# Mutating a minibinder against a Brachyspira pilosicoli PEGA domain protein

The target was the PEGA domain-containing protein of Brachyspira pilosicoli.

Target sequence: MNFYNTLCNNNETQKVVDYVKARGTIYKLTINTTPENAEVVLNGIKQKQGYYKDKDVINYSVSAEGYTTKTGSVTMGAAEKTETITLEAVNKVK

Starting binder sequence: SQLQLGMLALQILISTGVEEAEKVPEKYKKKAEKEILKVINKAAREILKALEKGEATAKTLQKIVSNHVKQIEKIVKKYLNQ

Computed backbone of the complex, before any changes:
């Protein structure tokens, strides 16, 4: 649908993914966000998904206009992982 | 590991491609995306070859990324000058 998905699902991209999966123990981390248009940065790279090995620690930053930026980390296990990050709208003035 | 470095290089290129495509005016965006996809396909093939040869070192992968990021930026600049 969007260009990000086009690039991820492209045949040449998938050949690299398949090559690495066959020879390494890497696991997909997917970040779902509310709002859906939020920007996700994983270990300094703008992306909503990445491939990591067991026990890797992934630092995330999720941001969207009108919402408070949320940061934290995810520790990978030996399996694909989906994290849902919900931002809170900016609702106070200090 | 070279396997992780190859995946990192690919993820950087995809992220860059999306970010750069967003800069293109809507009139030309689909055309630019097709060109950017071709550049990323070429880079993916180079990354795969480096992995297959056991030559996917940080230096080699950084060169692949840098070269193809430059090509993506050139595409965007072309459409910004339209």
């Amino acid at each position: 649908m969007n260009f990000y998905n086009t690039l991820c699902n492209n045949n040449e991209t998938q050949k690299v993914v398949d090559y690495v999966k066959a020879r390494g123990t890497i696991y997909k981390l997917t970040i779902n966000t509310t709002p859906e248009n939020a920007e996700v940065v994983l270990n300094g790279i703008k992306q909503k998904q990445g491939y990591y090995k067991d026990k890797d620690v992934i630092n995330y930053s999720v941001s969207a206009e009108g919402y408070t930026t949320k940061t934290g980390s995810v520790t990978m296990g030996a399996a694909e992982k989906t994290e849902t990050i919900t931002l809170e709208a900016v609702n106070k003035v200090k | 590991s070279q396997l992780q470095l190859g995946m990192l290089a690919l993820q950087i290129l995809i992220s860059t491609g999306v970010e750069e495509a967003e800069k293109v005016p809507e009139k030309y965006k689909k055309k630019a995306e097709k060109e950017i996809l071709k550049v990323i396909n070429k880079a993916a093939r180079e990354i795969l070859k480096a992995l297959e040869k056991g030559e996917a070192t940080a230096k080699t992968l950084q060169k692949i990324v840098s070269n193809h990021v430059k090509q993506i930026e050139k595409i965007v600049k072309k459409y910004l000058n339209q």

All structures and binding effects described here were predicted by computation, and none was measured in a laboratory.

## E33A

E33, in the binder's second helix, lay against the target's F3. Shortening it to alanine left predicted binding essentially unchanged, so the starting sequence remained the working design. Alanine still reached F3, which suggested that this contact did not need the glutamate's length or charge.

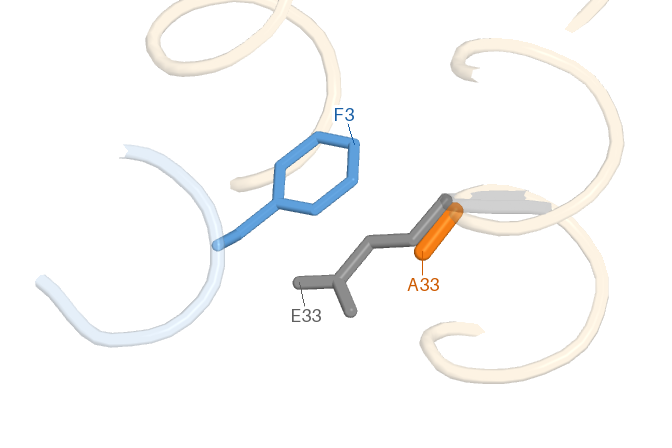
E33A beside target F3, with the old side chain in gray, the new one in orange and the target in blue. Here and below, any dashes link polar atoms that lie close in one sampled model; some don't hold up in repeat predictions, and the text doesn't count them.

## A44L

Leucine replaced A44, a second-helix residue that touched target E12. Predicted affinity stayed about the same, and the variant was set aside. The larger side chain also reached target T13 and V16, but binder L37 lost contact with target L7, possibly offsetting the gain.

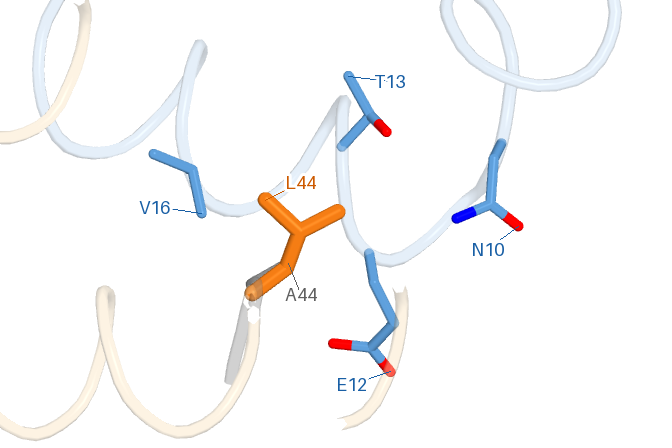
A44L with target N10, E12, T13 and V16.

## V18L and E33Y

This variant enlarged V18, which met target F3 and Y4 from the first helix, and E33, which also bordered F3. The pair was predicted to weaken binding and was not kept. Both positions retained their partners, while binder L18 added target L7 and binder L37 added target T6. These contacts did not explain the decline.

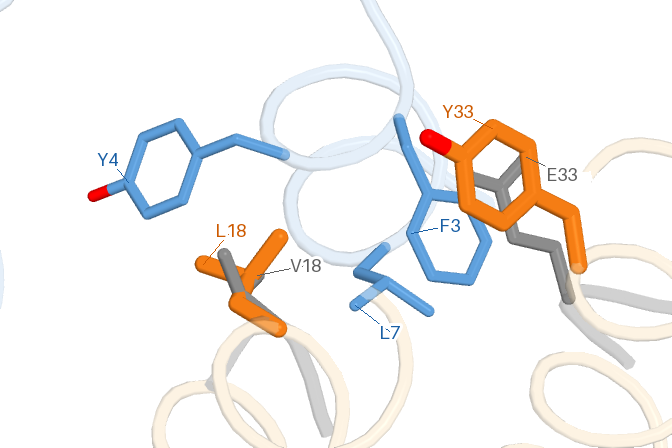
V18L and E33Y near target F3, Y4 and L7.

## N41D

In the second helix, N41 formed a hydrogen bond to target N10 and rested against target E12. Its mutation to aspartate was computed to be roughly neutral, and the working design stood. D41 preserved both interactions, but the salt bridge from binder R45 to E12 disappeared, perhaps disturbed by the new negative charge nearby.

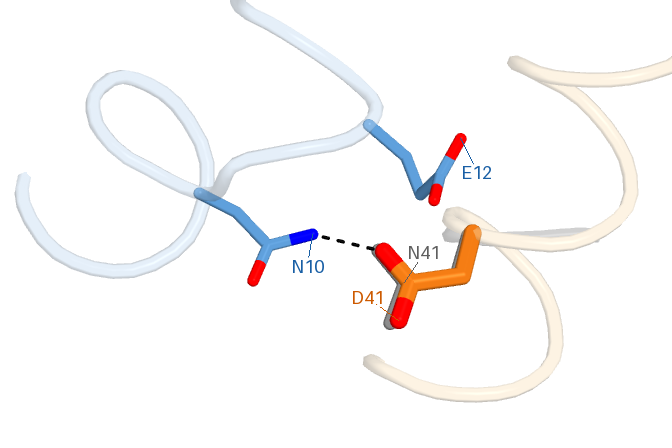
N41D with target N10 and E12.

## L10Q and R45K

Glutamine replaced L10, which touched target T13 and V16 from the first helix, and lysine replaced R45, the salt-bridge partner of target E12. Predicted binding hardly moved, and neither mutation was adopted. Q10 kept only T13, K45 touched E12 without a salt bridge, and binder N41 lost its hydrogen bond to target N10. Those polar links therefore seemed to contribute little here.

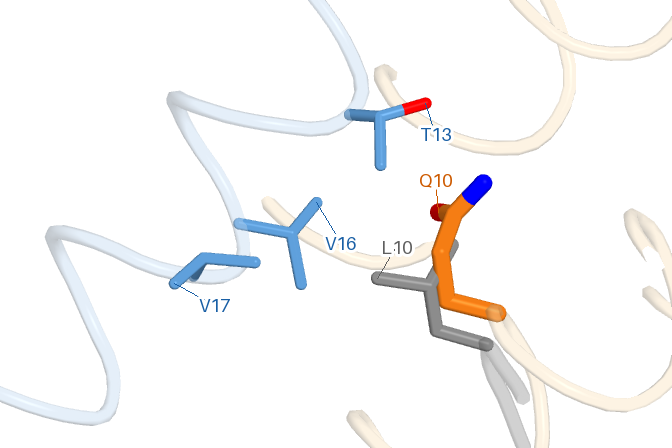
L10Q beside target T13, V16 and V17.

## E33D and E52M

Two second-helix glutamates changed together, E33 next to target F3 and E52 next to target Y19. The variant was expected neither to help nor to hurt and was left behind. Each replacement kept its aromatic neighbor. The backbone hydrogen bond from binder L51 to Y19 was lost, apparently at little cost.

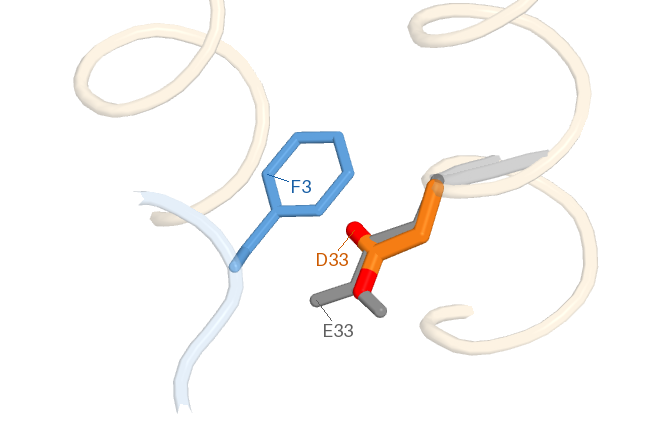
E33D next to target F3.

## M7I and L37E

First-helix M7, which sat among target V17, V20, I26 and Y51, became isoleucine. Second-helix L37, which touched target L7 and N10, became glutamate. Predicted affinity was higher, and this variant became the working design.

I7 kept the methionine's partners, while E37 stayed against L7 and formed a hydrogen bond to N10. Binder A44 also gained target T13. A less flexible side chain may have suited the hydrophobic patch, and a carboxylate can accept a hydrogen bond from asparagine as leucine cannot, but this variant did not separate the effects.

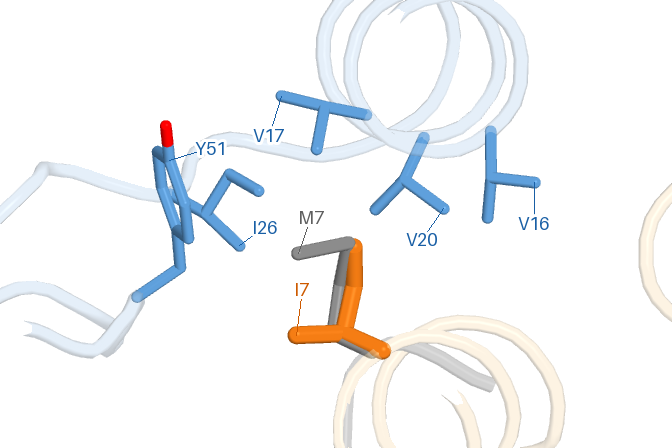
M7I among target V16, V17, V20, I26 and Y51.

## A44L alongside I7 and E37

A44, now touching target E12 and T13, was again mutated to leucine. This time the mutation was predicted to strengthen binding, and it was carried forward. L44 extended to target V16, as did binder L48, plausibly burying more nonpolar surface. The earlier loss of contact between position 37 and target L7 did not recur, which may explain why the same mutation fared differently in a new background.

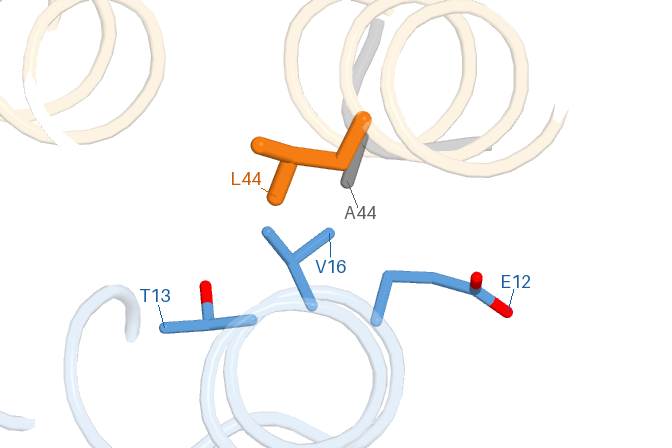
A44L with target E12, T13 and V16.

## I7M

Binder I7, whose partners were now target V17, V20 and I26, was returned to methionine. Predicted binding was reduced, so isoleucine stayed. Methionine reached target Y51 as well, but binder L48 lost target V16. This isolated reversal supported a contribution from isoleucine itself, perhaps because its compact, branched shape let the neighboring residues settle closer to the target.

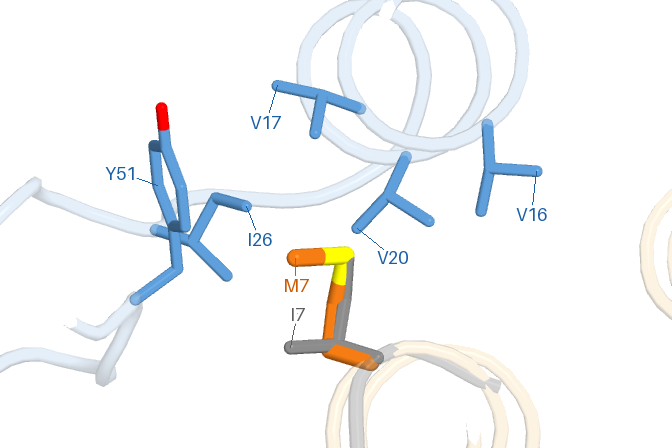
I7M among target V16, V17, V20, I26 and Y51.

## N41M and L51W

Methionine replaced N41, which hydrogen-bonded to target N10 and touched E12. Tryptophan replaced L51, which leaned on target Y19 from late in the second helix and bonded to it through the backbone. Predicted affinity was far lower, and the variant was discarded.

Both hydrogen bonds vanished, although M41 added target L7 and W51 added target V16 and V20. Binder I7 lost target V17, and binder E52 lost Y19. The bulky indole may have displaced its neighbors, though removing the polar group at 41 could also have mattered.

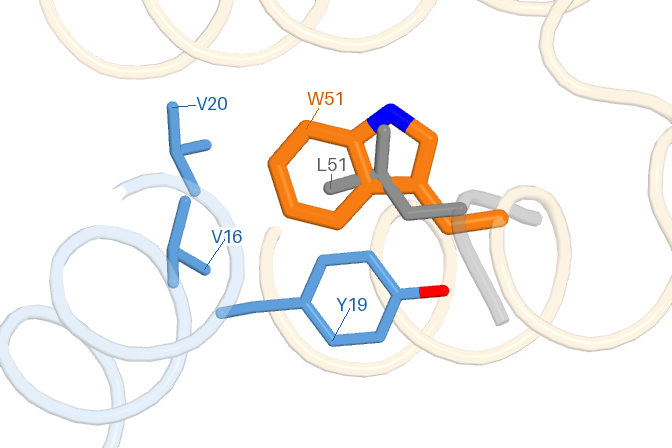
L51W against target V16, Y19 and V20.

## Q4M and T60I

Q4, near the start of the first helix, touched target K53, while T60 in the third helix had no consistent partner on the target. Changing them to methionine and isoleucine was computed to be favorable, and both entered the working design. M4 kept K53 and added target I26, probably extending the hydrophobic cluster around binder I7. I60 still made no lasting target contact, but an effect on the binder's own fold could not be excluded.

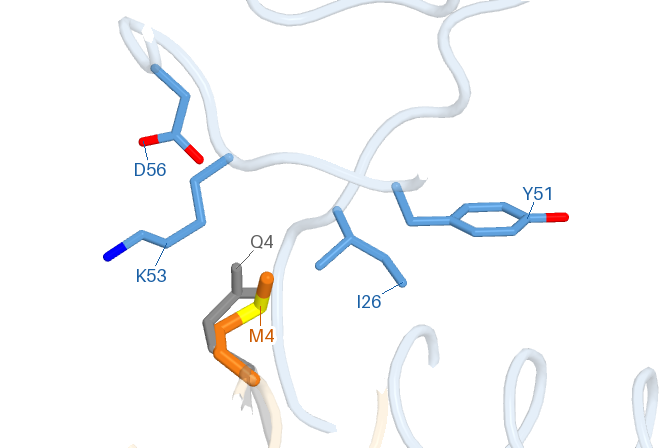
Q4M with target I26, Y51, K53 and D56.

## I7M alongside M4 and I60

Methionine was tried again in place of I7, which still met target V17, V20 and I26. The mutation was once more expected to hurt, and the working design kept isoleucine. M7 added target Y51, this time with no loss elsewhere, so contacts alone did not account for the result. The cost of ordering a flexible side chain was a possible reason common to both reversals.

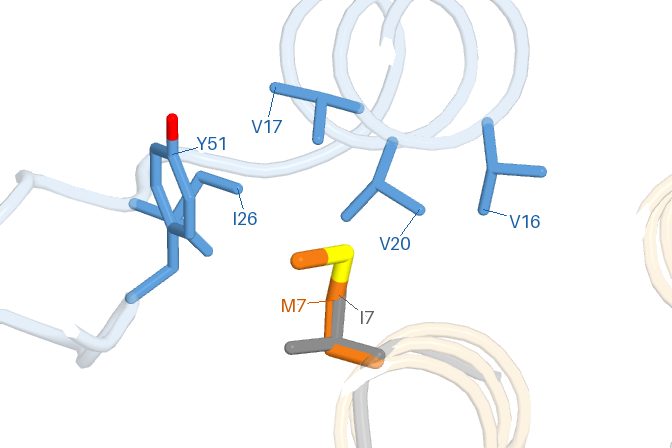
I7M with target V16, V17, V20, I26 and Y51.

## L10F and E37V

L10, against target T13 and V16, became phenylalanine, and E37, which touched target L7 and hydrogen-bonded to N10, became valine. Predicted affinity was about level, and the pair was not retained. F10 spread to target V17 and Y51, whereas V37 exchanged the glutamate's partners for target F3. Binder I7 lost V17 and binder L44 lost V16, so gains and losses may have canceled.

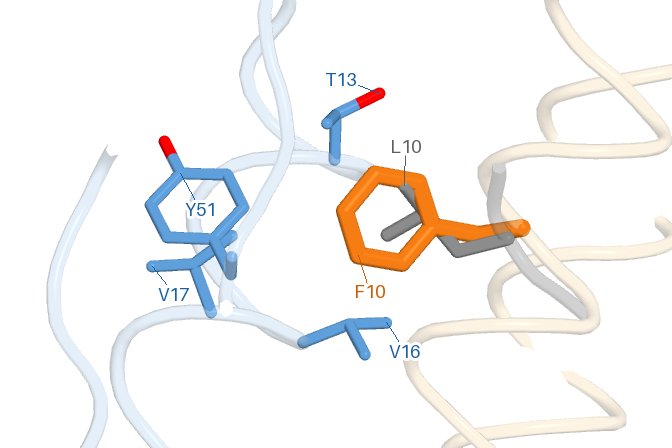
L10F beside target T13, V16, V17 and Y51.

## V18W and L51V

Tryptophan replaced V18, which by now touched only target Y4, and valine replaced L51, still against target Y19 and bonded to it through the backbone. Predicted binding improved, making this the working design.

W18 kept Y4 and reached target K46 and K48, whose long lysine side chains can lie favorably along an aromatic ring. V51 touched Y19 without the hydrogen bond. Binder E19 lost its salt bridge to K46, and binder L44 lost target V16. The broad indole surface may have outweighed these losses, although neither mutation was tested alone.

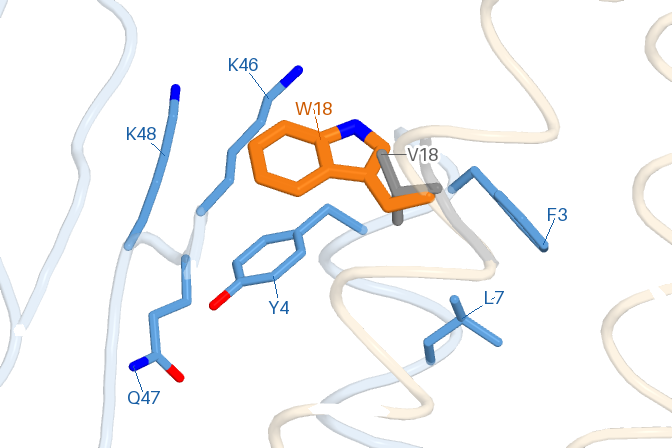
V18W with target F3, Y4, L7, K46, Q47 and K48.

## L3Q and I14M

In the first helix, glutamine replaced L3, which met target Y19, V20 and R23, and methionine replaced I14, which met target Y4, L7 and C8. The pair was predicted to weaken binding greatly and was dropped. Q3 lost Y19, and M14 lost Y4. Branched hydrophobic side chains against these tyrosines may have anchored the helix, but the share of each mutation was unknown.

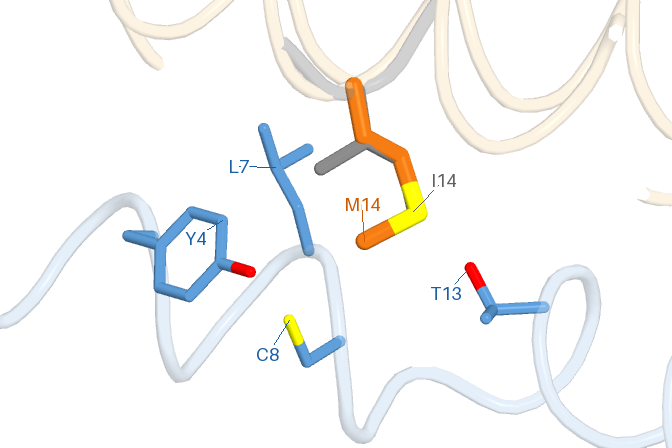
I14M near target Y4, L7, C8 and T13.

## I7W and V51I

I7, seated against target V17, V20 and I26, became tryptophan, while V51 beside target Y19 became isoleucine. The combination was computed to be strongly unfavorable, and the working design was retained. The binder could not be placed reliably on the target, so no new contacts could be assigned. Crowding by the indole at position 7 was a plausible but unproven cause.

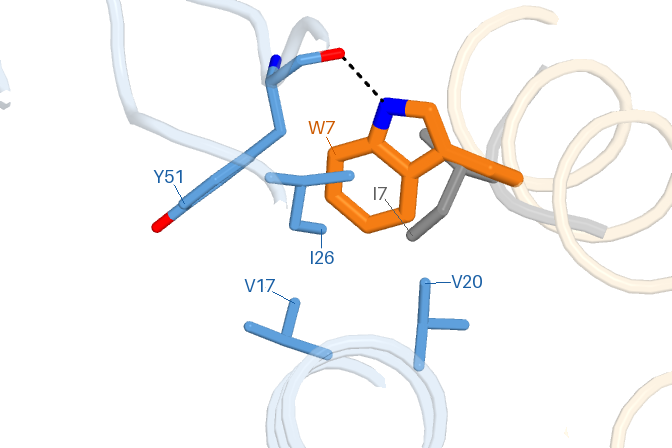
I7W with target V17, V20, I26 and Y51.

## L3I and E37D

Isoleucine replaced L3, the neighbor of target Y19, V20 and R23, and aspartate replaced E37, the partner of target L7 and N10. Predicted binding was sharply reduced, and neither mutation was kept. The modelled complex was too uncertain to reveal why. Both substitutions preserved chemical character but altered reach and generally favor helices less, so either could have disturbed the fit.

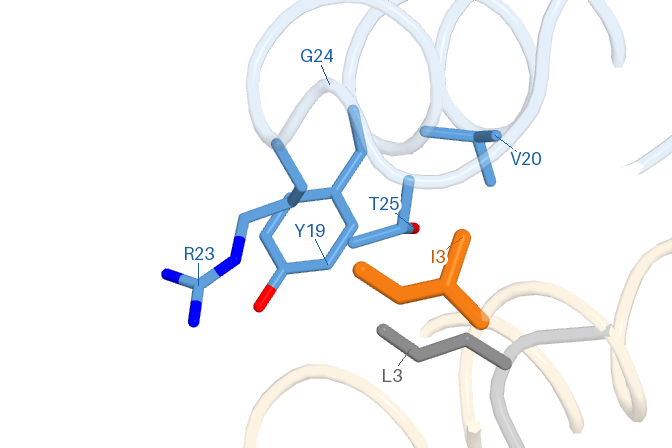
L3I with target Y19, V20, R23, G24 and T25.

## The design with Q4M, M7I, V18W, L37E, A44L, L51V and T60I

The best design overall was the one completed by V18W and L51V. Its predicted binding was far better than that of the starting design, and its interface was modelled with confidence.

Final binder sequence: SQLMLGILALQILISTGWEEAEKVPEKYKKKAEKEIEKVINKALREILKAVEKGEATAKILQKIVSNHVKQIEKIVKKYLNQ

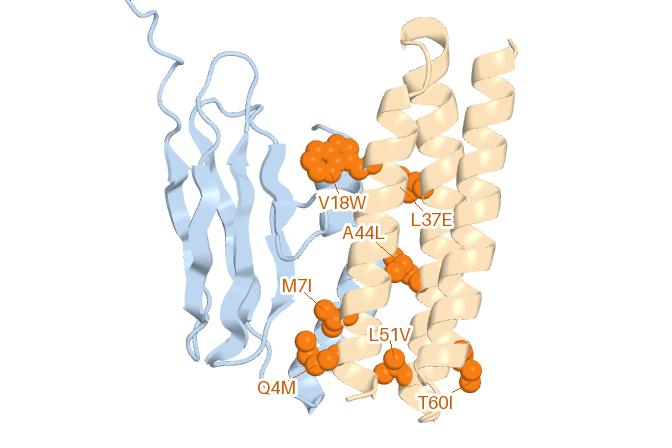
The final complex, with the target in pale blue, the binder in pale orange and the side chains that differ from the start as orange spheres.

## What the predictions favored

The predictions favored a largely hydrophobic first helix. Binder L3, M4 and I7 covered the target surface around V17, Y19, V20 and I26, L10 met target T13 and V16, and I14 met target Y4, L7 and C8. Isoleucine was preferred to methionine at 7, while methionine at 4 and tryptophan at 18 were each favored as part of a pair. Binder Q11 and S15 supplied hydrogen bonds to the target backbone but were never varied.

On the second helix, the favored combination was glutamate at 37 within reach of target N10, leucine at 44 once I7 and E37 were present, and a modest aliphatic residue at 51 beside target Y19. Binder positions 10, 45 and 52 tolerated the substitutions tried, as 33 did alanine or aspartate and 41 did aspartate. No individual salt bridge appeared essential.

The changes to avoid, each predicted to be very costly within a paired mutation, were tryptophan at 7 or 51, methionine at 41, aspartate at 37, and the tested replacements of L3 and I14. Added contacts alone were a poor guide to predicted affinity. The target appeared to accept a large aromatic side chain near its Y4, K46 and K48, but to prefer closely fitting aliphatic ones around its V20.